Editing a minibinder against a Ruminococcus SMI1/KNR4 family protein

A phenylalanine stood out at one end of the site, sharing a greasy patch with a methionine and an isoleucine. It belonged to the target, an SMI1/KNR4 family protein from Ruminococcus (possibly a single domain), which presented several glutamates and tyrosines farther along. The binder had 63 residues and met this surface with four strands and their loops. All structures and outcomes here were computed, not measured.

Target sequence: MNKVIELIQQRSYGAYRLCPPLEEPQLSQAMTMLPNDLLEILKVSNGILELMTHPKANDGKPFVIGSILYPFDEIVSQTKVFNELYAVEGIVFAGNGAGGYFVIRPDGNIYLYEYVGEEGEYYAEDIIGYISKHYG

Starting binder: MTVLLKIEIGDYIIKIQINVFEDPNGIIIVRVRIRRRPKDGSVADEVIVFDEFFVFDPNPDSN

Backbone model:
């Protein structure tokens, strides 16, 4: 069992939805692009959705409000936008809901980039840390 | 729609984040999150001190 998936299931971060695994042809591209710990998650679930439930919304049924982790195609598109805005090497795997980018940099650590023209700040050692701190 | 406000209060930096969603039935949902970190700390020291959803029916007299 992937440790990130196990963490989400154990911690009850509100409603979430797992996605089908990343498969070919995108899997081959992901293998050349992504750090291994992110790749291993996508092999189990290509993105992880955040849901909400409220008695007065969506007839009381859950609905998607965002991503806990982006699917691969969103990682690609958001990384392209991030590279254009910040000119920094890194892989965007999630957002903060306010225009911020959670980025795995080449050192393997996770940084938060909130404001264009400012440096990213260290956020966590790994994706487990990101989930624990951001959804904690 | 997203609004982010950053305010310095005493020894803290306060971030107020507002997201607005519309459900499939046209109900408006507003999520308000307030994050707090020490001025002399980092974003890694940030904690969420408020996270609530507010639900509005723009047509409250409709069935």

Each step was compared with the template, the best design up to that point.

Step 1. The binder received L4F, N19S and V43I. L4 had rested on target A98, N19 had hydrogen-bonded to the target's G97 backbone, and loop residue V43 had lain against target L112, E121 and Y123, with a backbone hydrogen bond to E121. When these edits were applied, predicted binding weakened sharply. No reliable pose emerged. Serine may have been too short to reach G97, but no edit could be blamed individually.

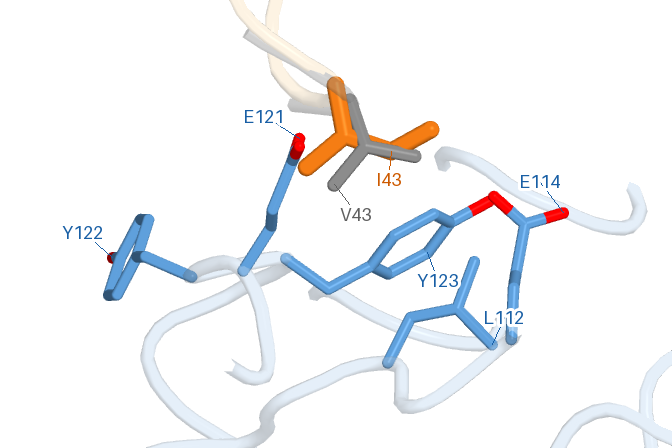
V43I near target L112, E121 and Y123, with the old side chain gray, the new one orange and target residues blue. Only one of the repeated predictions is pictured each time, with dashes for its possible hydrogen bonds; the text counts only contacts that most of the models share.

Step 2. F53W enlarged a ring in binder strand 4 that had sat against target M52 and I65. The variant's predicted affinity appeared lower than the template's. Its placement was uncertain, so any explanation was tentative: the larger indole perhaps fitted this hydrophobic spot poorly.

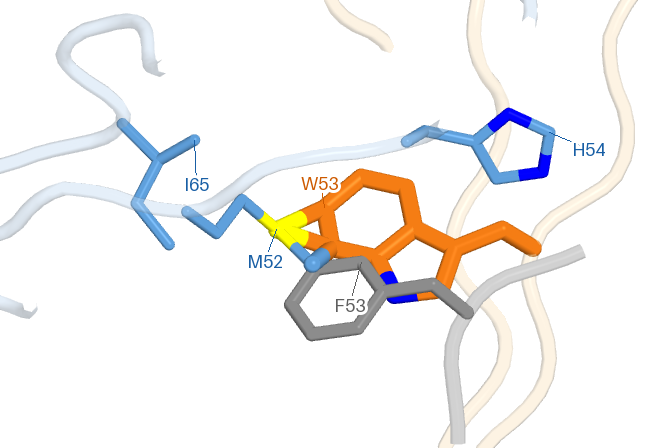
F53W beside target M52, H54 and I65.

Step 3. T2Y and K6I altered binder strand 1, and V55N altered strand 4. T2 had touched target A98 and hydrogen-bonded to the G97 backbone, K6 had grazed target Y115, and V55 had leaned on target H54 and K56. The edits rendered the binder more potent in the prediction. Y2 kept only A98 and N55 only K56, while I6 settled against Y115. That nonpolar contact may have helped, as may new binder contacts with target A57 and H54. All three edits were carried forward.

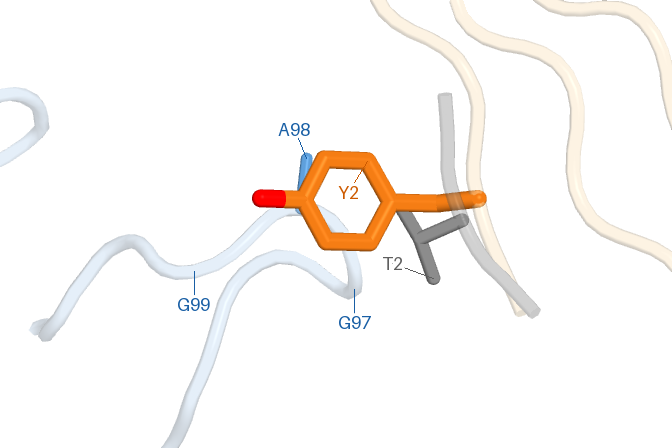
T2Y with target G97, A98 and G99.

Step 4. Y2A, I6R and N55V revisited the same binder positions, which had touched target A98, Y115 and K56, respectively. With these edits, the template was predicted to be outperformed. A2 still reached A98, V55 regained H54, and R6 lay against Y115 while forming a salt bridge with target E118. Arginine plausibly suited this spot by offering a long stem to the ring and a positive tip to the acid, although its share was not isolated. This variant became the template.

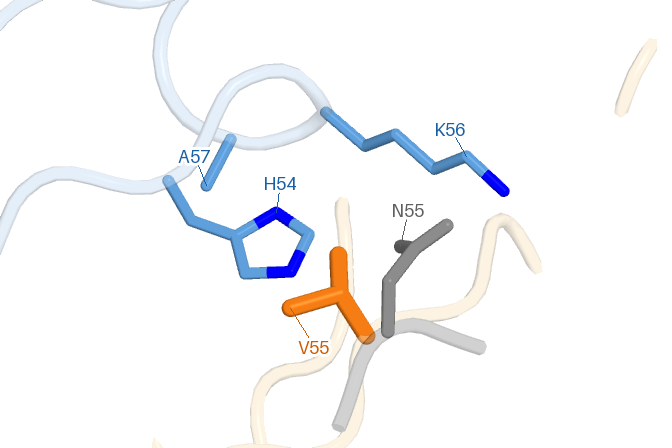
N55V with target H54, K56 and A57.

Step 5. D23V replaced an aspartate in binder strand 2 that had hydrogen-bonded to the target's N58 backbone and nestled against N58 and F63. When it was applied, modelled binding fell steeply. V23 retained only F63, and the nearby hydrogen bond from binder N25 to target D59 disappeared. A nonpolar side chain apparently could not anchor this edge of the interface.

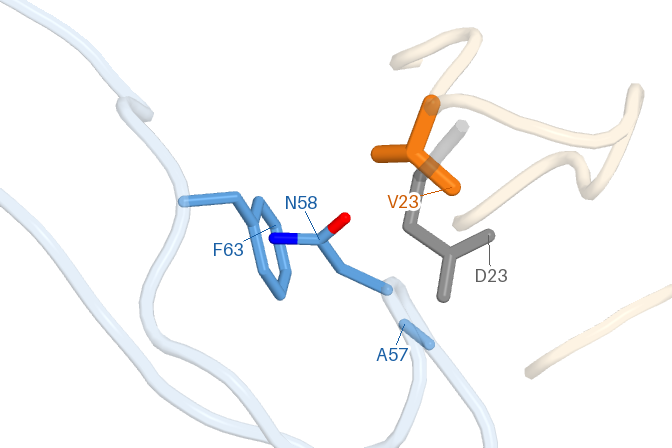
D23V among target A57, N58 and F63.

Step 6. Q17R, D23E and R35K were combined. Binder Q17 had hydrogen-bonded to the target's N96 backbone and touched A98, D23 had held target N58 and F63, and R35, in strand 3, had hydrogen-bonded to both backbone and side chain of target H134. Predicted affinity came out far below the template's. The complex could not be placed with confidence. Each edit changed the reach or geometry of a hydrogen-bonding group, and any could have contributed.

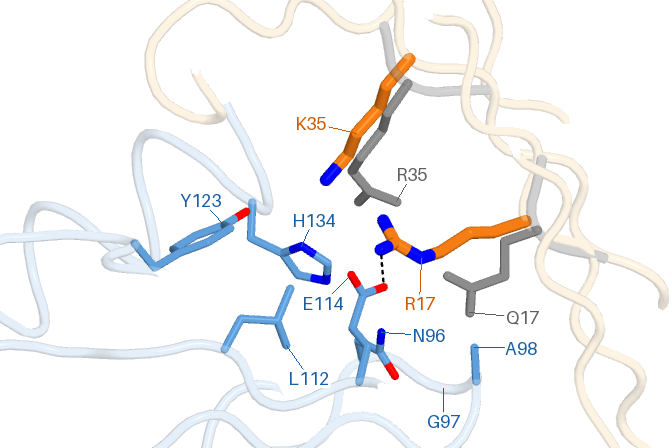
Q17R and R35K with target residues including N96, A98, E114 and H134.

Step 7. The binder took R35M, V43P and I48F. R35 had bonded to target H134, V43 had contacted target E121 and Y123, and I48, in strand 4, had only skimmed target K133, H134 and G136. The set rendered the binder less potent, as modelled. F48 met H134 and P43 added target L112, but M35 found no lasting partner, and P43, lacking an amide hydrogen, lost the backbone bond to E121. The added packing seemingly did not repay the lost hydrogen bonds.

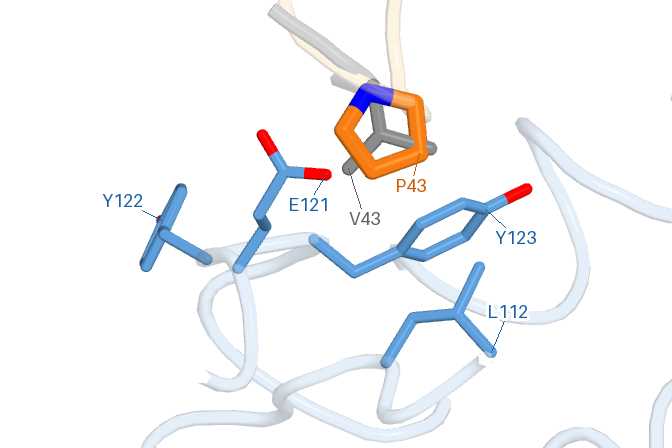
V43P beside target L112, E121, Y122 and Y123.

Step 8. A2L, N19Q and V43I each enlarged a binder side chain. A2 had touched target A98, N19 had bonded to the target's G97 backbone, and V43 had sat on target E121 and Y123. Against this variant, the template was predicted to remain much the better binder. L2 added G97 and I43 added target L112, but Q19 merely touched G97, and binder R35 let go of target H134. As with serine in step 1, asparagine's exact length may have been missed, though neither change was tested alone.

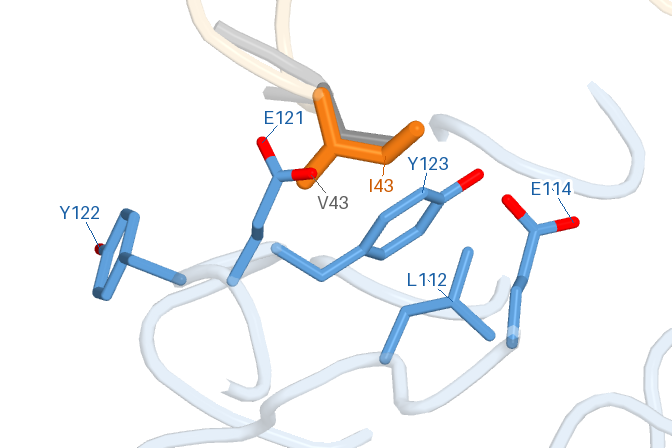
V43I against target L112, E121, Y122 and Y123.

Step 9. I29V removed one carbon from a side chain in binder strand 3 that had fitted among target M52, A57 and F63. When it was applied, computed binding weakened greatly. V29 kept M52 and F63 but no longer reached A57, which binder I27 now touched. The distant salt bridge from binder R6 to target E118 also vanished. Underfilling the hydrophobic patch may have shifted the whole binder.

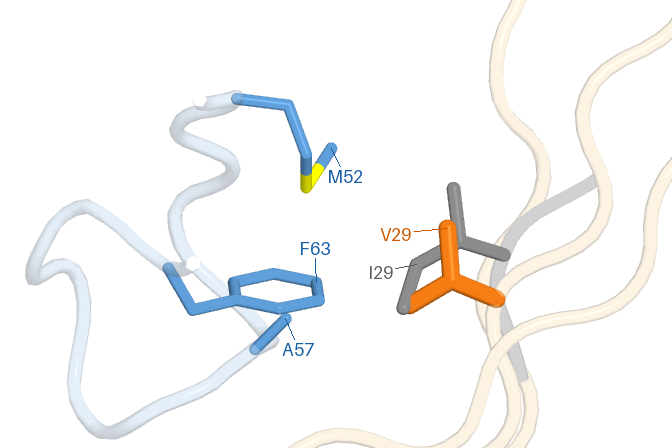
I29V among target M52, A57 and F63.

Step 10. A2M was paired with two binder loop edits, N25H and S42V. A2 had rested on target A98, N25 had hydrogen-bonded to target D59, and S42 had brushed target E121. The variant's modelled affinity appeared much lower than the template's. All these contacts survived, and H25 added target N58, so local changes did not explain the drop. Elsewhere, binder R35 lost target H134 and binder A44 lost target Y122.

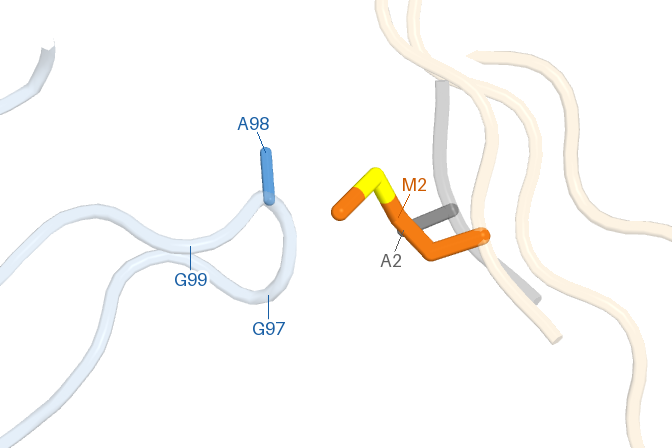
A2M with target G97, A98 and G99.

Step 11. F53V shrank the binder ring that had spanned target M52 and I65. It rendered the binder far less potent in the prediction. V53 reached only M52, and binder strand 1 lost its L4 contact with target Y115 and its R6 salt bridge with target E118. Together with step 2, this suggested that phenylalanine matched the space, with valine too small and tryptophan too bulky.

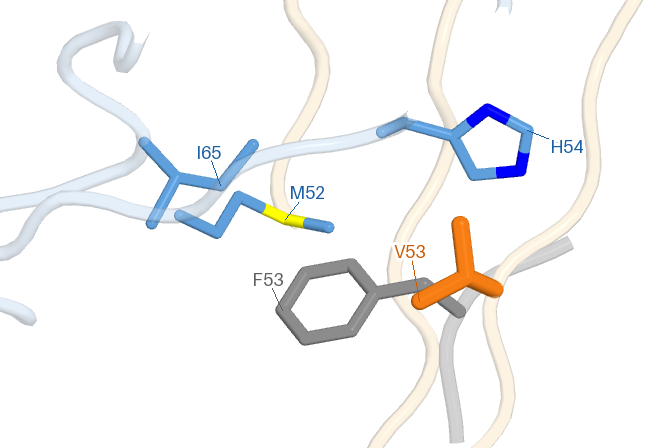
F53V beside target M52, H54 and I65.

Step 12. D23E, alone this time, lengthened the binder acid that had engaged target N58 and F63. The template was predicted to stay the better binder by a wide margin. E23 kept the N58 backbone bond and gained target A57, but left F63, and binder N25 again lost target D59. Valine had kept F63 without the bond, and glutamate did the reverse. Aspartate's short, polar side chain probably allowed both at once.

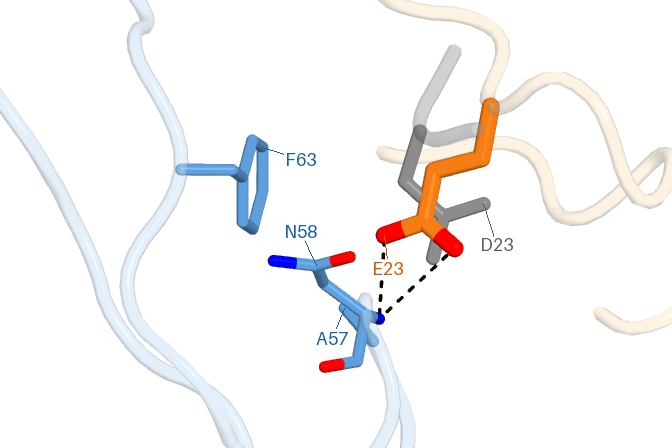
D23E among target A57, N58 and F63.

Step 13. K15W replaced a lysine in binder strand 2 that had lain along target E114 and formed a salt bridge with it. When it was applied, predicted binding deteriorated severely. No dependable pose was found. A bulky neutral ring could not pair with the acid, and may also have crowded it.

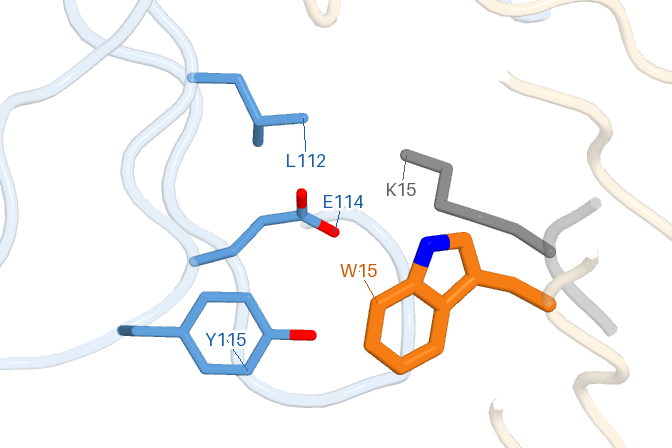
K15W near target L112, E114 and Y115.

Step 14. F21M, E22D and D23R changed consecutive residues of binder strand 2. F21 had pressed on target I65, E22 had scarcely met target F63, and D23 had held target N58 and F63. Computed affinity fell far short of the template's. With no trustworthy pose, the cause stayed open, though a long positive side chain at 23 departed widely from the compact acid that earlier steps favored.

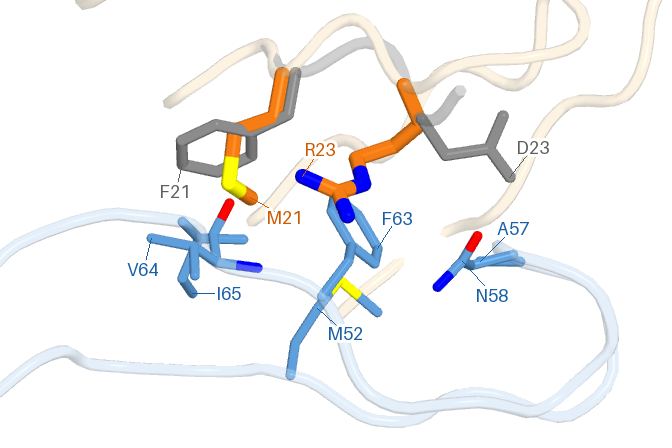
D23R and F21M, laid onto the earlier design's pose, with target residues including N58, F63 and I65.

Step 15. S42R put a long positive side chain in a binder loop, where serine had made only glancing contact with target E121. It rendered the binder more potent, as predicted. R42 did no more than graze target Y122, so direct contacts did not account for the gain. General attraction to the acidic surface nearby was one possibility. The edit joined the template.

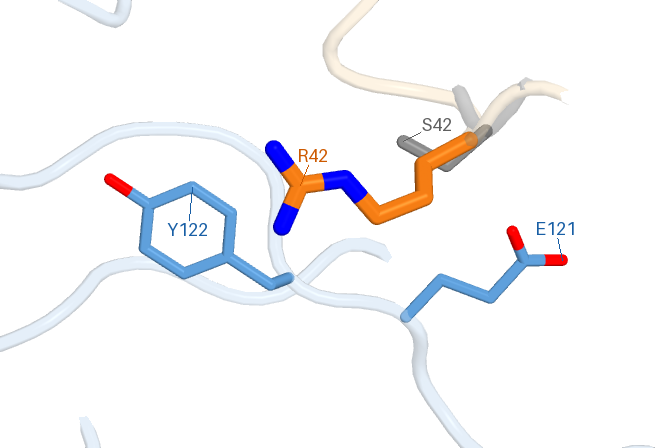
S42R near target E121 and Y122.

Step 16. The binder received D23V, I29V and A44S. D23 had engaged target N58 and F63, I29 had fitted among target M52, A57 and F63, and loop residue A44 had touched target Y122 and Y123, with a backbone hydrogen bond to K133. The template was predicted to remain far ahead. Both valines touched only F63, while S44 touched Y123 and K133 without that bond. Each valine edit had been costly alone, so the effect of A44S could not be read.

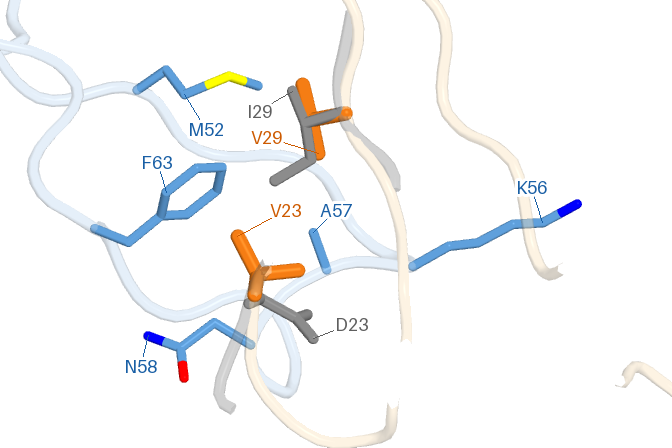
D23V and I29V with target M52, A57, N58 and F63.

Step 17. D23I, N25D and I29V were applied together. Binder D23 had bonded to the target's N58 backbone, N25 had bonded to target D59, and I29 had filled the target's hydrophobic patch. Modelled binding weakened drastically. The pose was unreliable. Isoleucine offered no side-chain hydrogen bond, valine again shortened position 29, and D25 may have repelled D59.

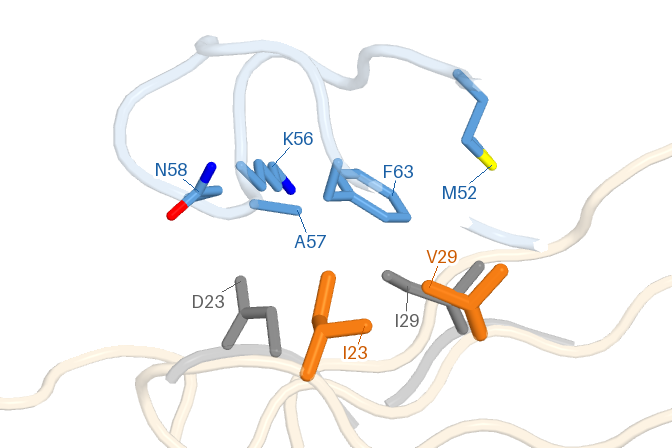
D23I and I29V near target M52, A57, N58 and F63.

The best design overall came from step 15. It differed from the start by T2A, K6R and S42R, was predicted to bind far better, and had a confidently modelled interface.

Final binder: MAVLLRIEIGDYIIKIQINVFEDPNGIIIVRVRIRRRPKDGRVADEVIVFDEFFVFDPNPDSN

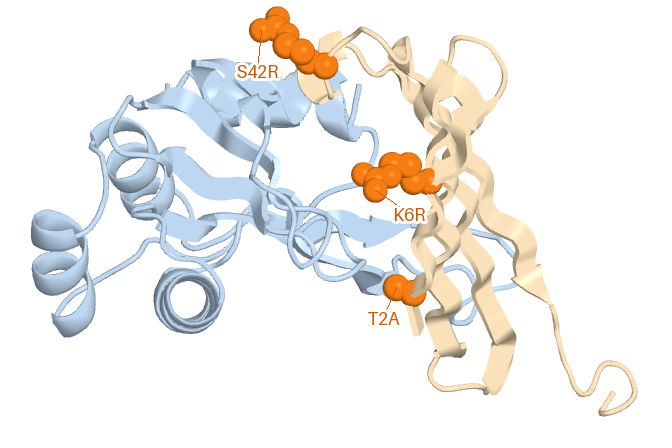
The final complex, with the target pale blue, the binder pale orange and side chains that differ from the start as orange spheres.

For this target, the predictions favored closely fitted hydrophobic side chains over its M52, F63 and I65 patch: isoleucine at binder 29 and phenylalanine at 53, with binder F21 alongside. They favored aspartate at binder 23, against target N58 and F63, and lysine at 15, opposite target E114. Single edits supported the choices at 15, 23, 29 and 53, as well as arginine at 42, whose role remained unexplained.

Less directly, they favored positive binder residues facing the other target glutamates, with R6 at Y115 and E118, and R31 at E50. The best design also kept hydrogen bonds from binder Q17, N19, N25 and R35 to target N96, G97, D59 and H134, respectively, and small nonpolar residues at binder 43 and 44 against target Y123. The predictions argued against shortening 29, resizing 53, lengthening 23 or making it nonpolar, and trading the charge at 15 for bulk. Extra packing obtained at the expense of hydrogen bonds was generally a poor exchange.